Substitutions in a minibinder against a DUF618-domain protein

The target is a DUF618-domain-containing protein from Rhizophagus irregularis.

Target sequence: MSAYSEDVLISKLNKLVDTQESISLLSQWFMYHRRHVATSVDIWNRELRKASSARKVSFIYLCNDVCQNSRRKGPEFIREFRKVLPDAVEHAYRHATADVQNKIRRVVNIWEEREVFDRDFLNELRKRFAGTNSPQLGSSNAKRAIDKQIKTSIPTTPPPGRSDIVRIYTSNEKKNM

Starting binder sequence: NPDIPTDLENADEPYVWIVKEGIKDVELLKQYKKAFREKLLKIKDEEKRKESLAFLEFVMDNLIEKAKQ

This is the structural model for those sequences.
Amino acid sequence: MSAYSEDVLISKLNKLVDTQESISLLSQWFMYHRRHVATSVDIWNRELRKASSARKVSFIYLCNDVCQNSRRKGPEFIREFRKVLPDAVEHAYRHATADVQNKIRRVVNIWEEREVFDRDFLNELRKRFAGTNSPQLGSSNAKRAIDKQIKTSIPTTPPPGRSDIVRIYTSNEKKNM
Amino acid sequence: NPDIPTDLENADEPYVWIVKEGIKDVELLKQYKKAFREKLLKIKDEEKRKESLAFLEFVMDNLIEKAKQ
Repeated sequence: MSAYSEDVLISKLNKLVDTQESISLLSQWFMYHRRHVATSVDIWNRELRKASSARKVSFIYLCNDVCQNSRRKGPEFIREFRKVLPDAVEHAYRHATADVQNKIRRVVNIWEEREVFDRDFLNELRKRFAGTNSPQLGSSNAKRAIDKQIKTSIPTTPPPGRSDIVRIYTSNEKKNM
Repeated sequence: NPDIPTDLENADEPYVWIVKEGIKDVELLKQYKKAFREKLLKIKDEEKRKESLAFLEFVMDNLIEKAKQ
């Protein structure tokens, strides 16, 4: 346990950036220390609130990568993230630009399509998006194009951060994604 | 920088490079795992060495498993 500490995790979260390698590496570290899931999710939640508005989406991408990759080994991360996600996602959404809000909605859609969380829970998250001033994407064609890209992904690798989502959808699905 | 606990996560780490490059050659990944292990065996602090080796095994085995798909 000398390798795991709250200070180490806070430091790693402070360095998190929106790249596949950054998100994937910290996601692996979360899963390697899965015995600390409750503490890790609690610190993730607290540090998300301290992070700048531009960085909050990286926390959502990290959560997504952990939830999708860890479920093969057990439900503990999904269960712990479920406890904090309604408030955390609402907070990140409320503090986001329209572009970031669209990315957060896209992550929730992925969770539905891949059955990471149950439909009723995801509908509760979507209700948190409703209300005042929820900027929309331009045309519905852009929204449908994003949804189609997500649907054609092979779920052997979780969609990690924003750049990883784009990479997955721009690569040939026949590459055995 | 003073809060960073391991070389694998705080420098331009070789397996960060592997993830970025998308390396899927199973035999090459096994060679990288072996090479990284030899470097980690030189860590003097026994507990830090054990954790670094266990983390390497975890990450590289996941990458190798993914590459077999």

All structures and binding effects described here are computed predictions, and none has been measured.

1. What does N10D, in a binder loop, do to the starting design? Result: Predicted affinity increases greatly, and this variant becomes the incumbent. Asn10 has no lasting contact with the target, while Asp10 just grazes target Met1. The binder also settles differently: its Tyr15 gains contacts with target Ser24 and Gln28, and its Phe55 reaches Gln28. The benefit may come from this closer seating, since the aspartate's own contact explains little.

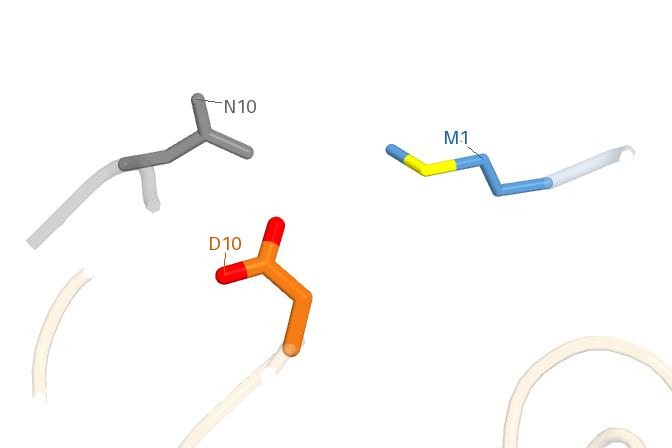
N10D near target Met1, with the old side chain in gray, the new one in orange and target residues in blue. The close-ups each come from a single predicted structure, whose polar contacts are dashed; a bond that most other predictions lack is treated as absent in the text.

2. How do F55M, V59T and K66M, all in binder helix 3, affect the incumbent? Result: The variant is predicted to bind far worse. Phe55 lies against target Leu25, Gln28, Trp29 and Tyr32, and methionine loses Leu25. Thr59 keeps valine's contact with target Gln28, while position 66 trades target Arg167 for Ile154 and Pro155. Binder Glu51 also loses its hydrogen bond to target Tyr32. Removing the aromatic ring is a plausible cause, though no substitution is isolated.

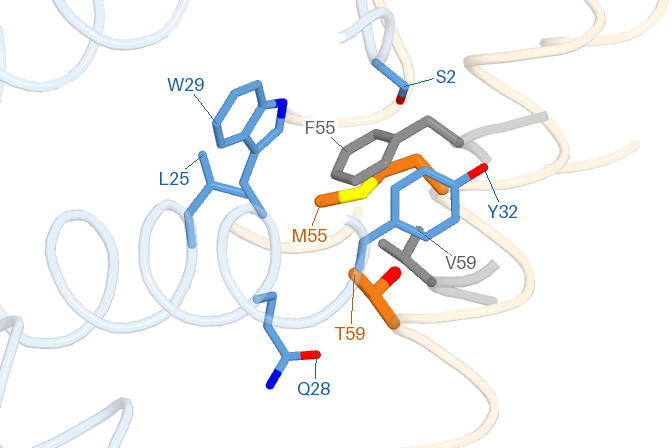
F55M and V59T with target Leu25, Gln28, Trp29 and Tyr32.

3. What follows from V19L in helix 1, F55L in helix 3 and Q69V at the binder's end? Result: Together they are predicted to weaken binding severely. The variant cannot be placed reliably on the target, so its contacts are unknown. In the incumbent, Val19 rests against target Gln20 and Glu21, Phe55 covers its largely hydrophobic patch, and Gln69 is free. Either leucine might spoil an existing fit.

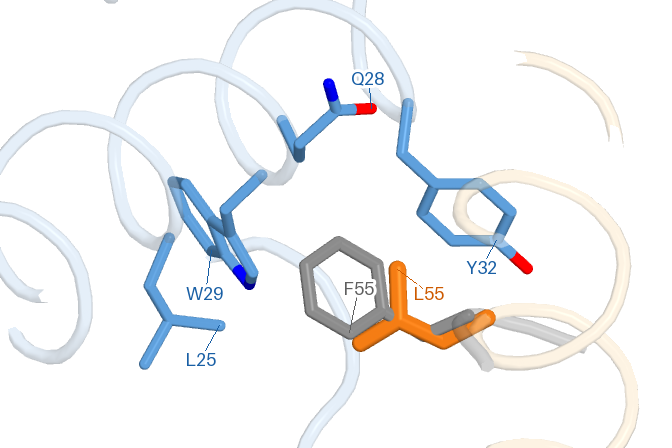
F55L with target Leu25, Gln28, Trp29 and Tyr32.

4. How does the binder fare with Y15R in helix 1 and F58W and L63F in helix 3? Result: Predicted affinity decreases sharply, and no dependable binding arrangement emerges. In the incumbent, Tyr15 hydrogen-bonds to target Ser24 and lies against Ser24, Leu25 and Gln28. Phe58 meets target Gln28, Met31 and Tyr32, while Leu63 makes no regular contact. A flexible, charged arginine may replace the first ring poorly, and tryptophan may be too bulky for the second site.

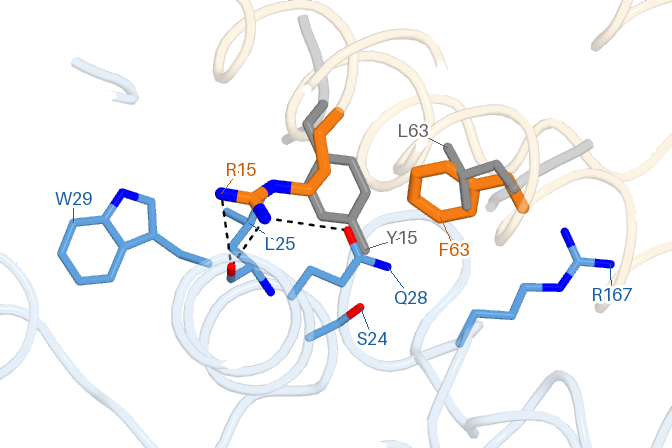
Y15R and L63F with target Ser24, Leu25, Gln28, Trp29 and Arg167.

5. What is the effect of E51A, F55P and V59I in helix 3? Result: The set is predicted to diminish binding greatly, leaving the binder's placement uncertain. Alanine cannot form the hydrogen bond that Glu51 makes to target Tyr32, and isoleucine adds bulk where Val59 meets target Gln28. Proline removes the Phe55 ring and tends to break helices, making it the likeliest suspect.

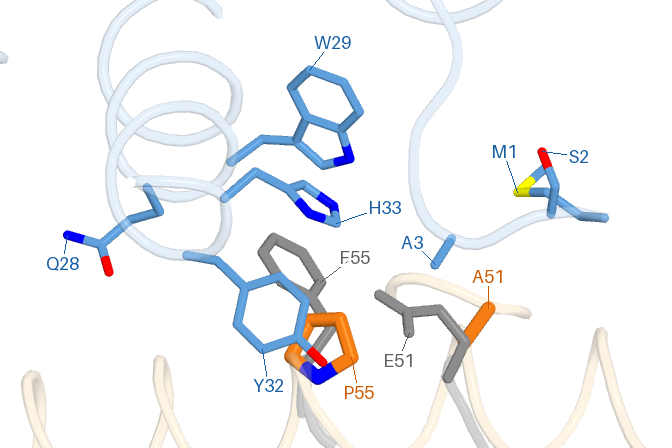
F55P and E51A with target residues including Ala3, Gln28, Trp29 and Tyr32.

6. What happens with K48A alone, in helix 3? Result: This variant is predicted to bind much worse. Lys48 only brushes target Met1, and Ala48 makes no persistent contact. So small a difference does not explain so large a loss.

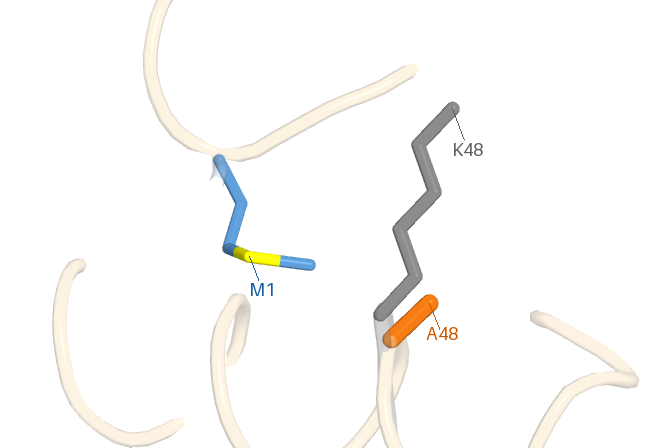
K48A near target Met1.

7. What does D10Y do in the binder's loop? Result: Predicted affinity decreases, so Asp10 stays. Tyrosine rests against target Met1 more fully than aspartate does, and the binder moves. Because aspartate outperforms both asparagine and tyrosine, its negative charge may matter more than contact area.

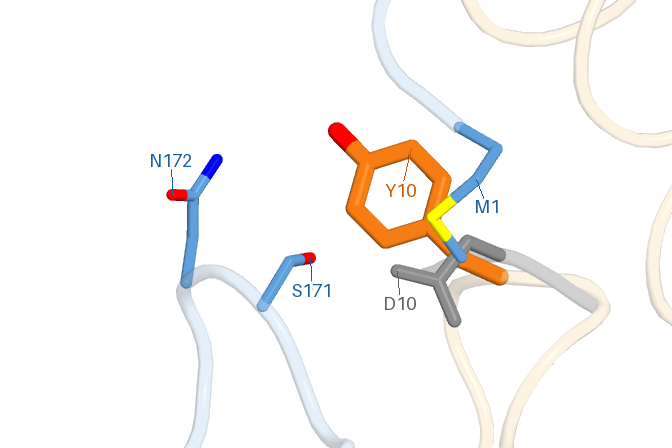
D10Y with target Met1, Ser171 and Asn172.

8. How do D12E and Y15F in helix 1 combine with V59T in helix 3? Result: They are predicted to strengthen binding, and the new incumbent carries all three. Glu12 keeps aspartate's salt bridge to target Lys12 and its contact with Leu25, and the longer side chain also reaches Met1. Phe15 gives up the hydrogen bond to target Ser24 but still covers Ser24, Leu25 and Gln28, suggesting that the ring matters more than the hydroxyl. Thr59 stays against target Gln28. The credit cannot be divided, but V59T now seems unlikely to explain the loss in variant 2 alone.

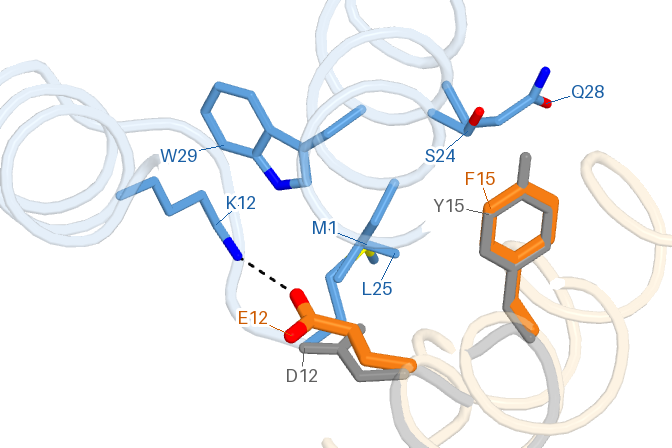
Y15F and D12E with target Met1, Lys12, Ser24, Leu25, Gln28 and Trp29.

9. What comes of W17H and E21L in helix 1 with E65D in helix 3? Result: Predicted affinity is essentially unchanged, and the incumbent stands. Binder positions 17 and 21 have no sustained target contact before or after. The shorter Asp65 loses the salt bridge that Glu65 makes to target Arg72. As the binder shifts, its Glu12 leaves target Met1, and its Phe55 leaves Met1 and Gln28. These losses seem either minor or offset.

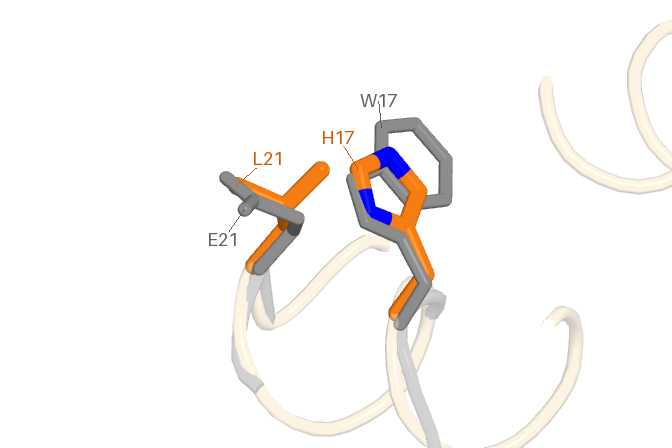
E21L and W17H, with no target residue near enough to be drawn.

10. What does F55L do by itself in helix 3? Result: It is predicted to weaken binding drastically. The incumbent's Phe55 touches target Met1, Leu25, Gln28, Trp29 and Tyr32, whereas leucine retains only Tyr32. Hydrophobicity alone is apparently insufficient, and a broad, flat ring seems necessary to span this patch. That reading also fits variants 2, 3 and 5.

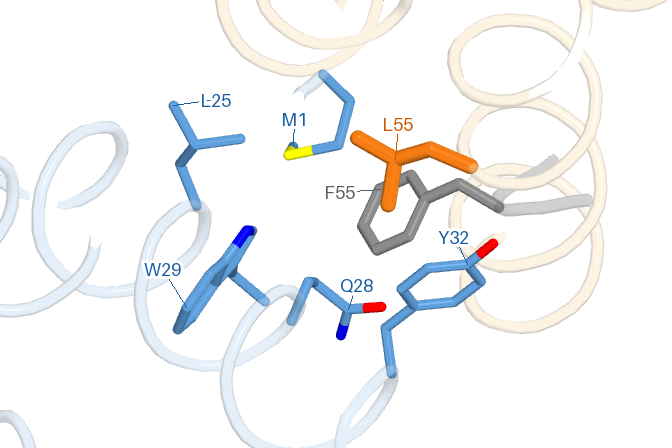
F55L with target Met1, Leu25, Gln28, Trp29 and Tyr32.

11. How does A54S, in helix 3, affect the incumbent? Result: The variant is predicted to bind about as well, and is not kept. Serine preserves alanine's contact with target Tyr32 and adds a hydrogen bond to it, while binder Phe55 slips away from target Gln28. The new bond may only repay that loss or the cost of drawing a hydroxyl out of water.

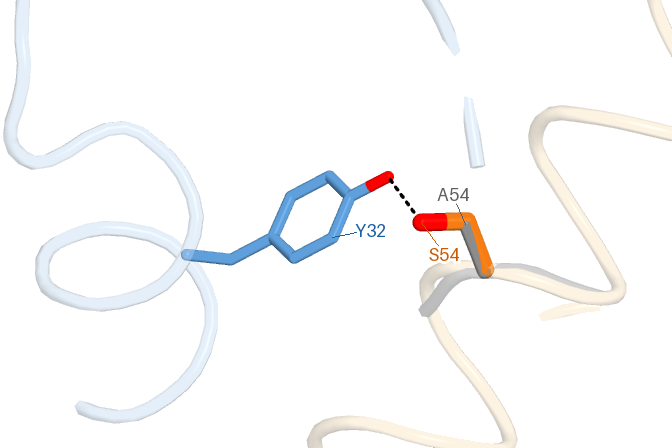
A54S beside target Tyr32.

12. What happens when A54S comes with S52N and D61N, also in helix 3? Result: This combination is predicted to boost binding and becomes the incumbent. Ser52 only skims target Met1, but Asn52 lies against it and hydrogen-bonds to its backbone. Binder Asp10 gains a hydrogen bond to that backbone too. Ser54 again bonds to target Tyr32, and position 61 remains out of contact. Since A54S alone is neutral, the firmer hold on Met1 is a plausible explanation, although D61N or a joint effect may contribute.

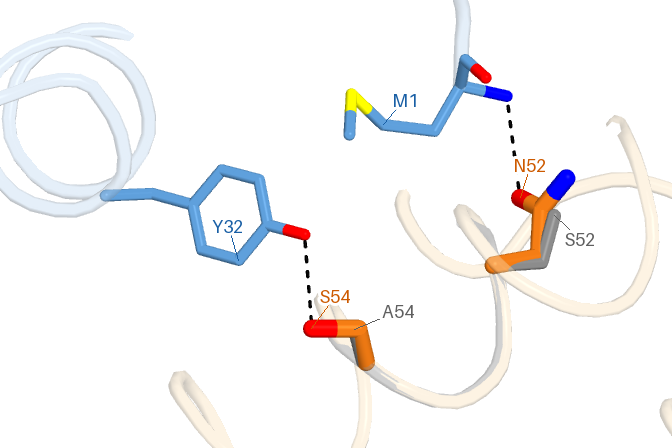
A54S and S52N with target Met1 and Tyr32.

13. What follows from E13V and K20Y in helix 1 with F55I in helix 3? Result: Predicted affinity decreases steeply. Val13 reaches target Val166, where glutamate had no partner. Tyr20 keeps lysine's contact with target Glu21 and adds Pro159 through Arg162 and Ile165, with hydrogen bonds to the backbone of Pro160 and Arg162. Binder Glu21 also forms a salt bridge with target Arg162. However, Ile55 retains only target Met1 and Tyr32, and binder Asp10 and Asn52 lose their bonds to Met1. The new contacts apparently cannot compensate for losses at the established site.

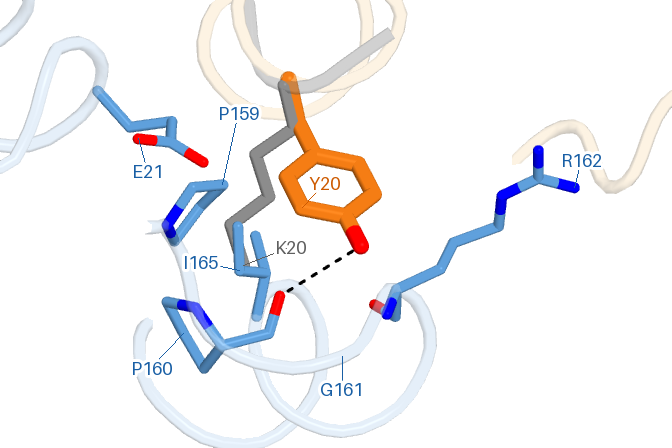
K20Y with target Glu21, Pro159, Pro160, Gly161, Arg162 and Ile165.

14. What does the charge reversal E65R do in helix 3? Result: It is predicted to leave binding about the same, and Glu65 stays. Glutamate forms salt bridges with target Arg72 and Lys73, while arginine lies against Arg72 despite their like charges. Together with variant 9, this suggests that these bridges add little, perhaps because water screens them.

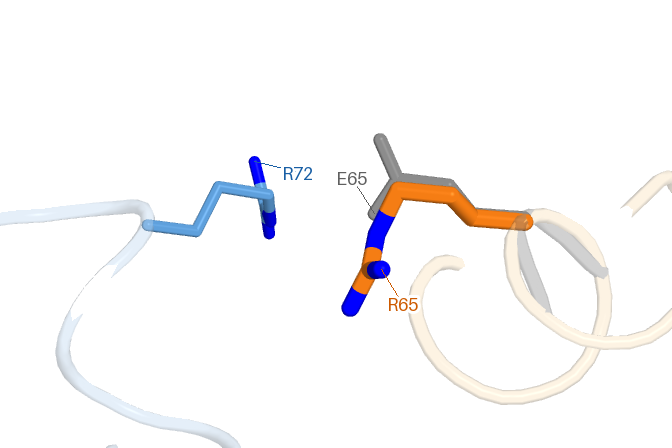
E65R beside target Arg72.

15. How does the binder fare with Y32L and A35V in helix 2 and F58L in helix 3? Result: The variant is predicted to bind worse. The binder's own Tyr32 only glances off target Tyr169, and neither Leu32 nor either residue at 35 holds a target contact. Leu58 keeps target Tyr32 but loses phenylalanine's contacts with Gln28 and Met31, and binder Ser54 loses its hydrogen bond. Reduced coverage at 58 is a likely cause, though the helix 2 substitutions could also matter.

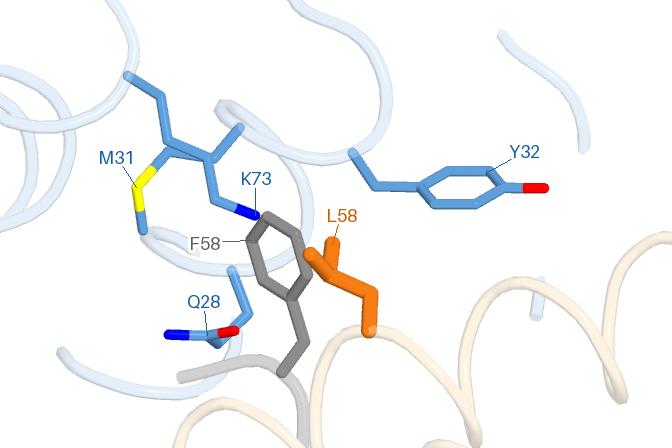
F58L with target Gln28, Met31, Tyr32 and Lys73.

The best design overall is variant 12, carrying N10D, D12E, Y15F, S52N, A54S, V59T and D61N. It is predicted to bind far better than the start, and its interface is modelled with confidence.

Final binder sequence: NPDIPTDLEDAEEPFVWIVKEGIKDVELLKQYKKAFREKLLKIKDEEKRKENLSFLEFTMNNLIEKAKQ

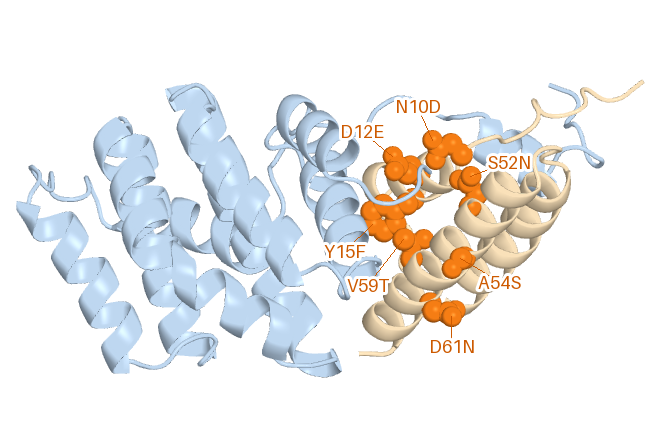
The final complex, with the target in pale blue, the binder in pale orange and side chains that differ from the start as orange spheres.

The predictions favor aromatic rings at binder positions 15, 55 and 58, covering the target helix around Leu25, Gln28, Trp29, Met31 and Tyr32. Evidence is strongest for Phe55. Tyrosine and phenylalanine both serve at 15, while phenylalanine appears to suit 58, although both positions change only alongside others. Binder Val16, Val19 and Lys20 extend the interface to target Glu21.

Around the rings, the predictions favor Asp10 and Asn52 bonding to the backbone of target Met1, and an acidic residue at binder position 12 facing target Lys12. Binder Glu51 and Ser54 hydrogen-bond to target Tyr32, and Asn62 to target Gln28, though the serine brings no gain alone. Valine or threonine fits at 59, and the charge at 65 seems to matter little. The changes to avoid are a nonaromatic residue at 55, tyrosine at 10 and alanine in place of Lys48, along with new outlying contacts that come at the expense of the aromatic core.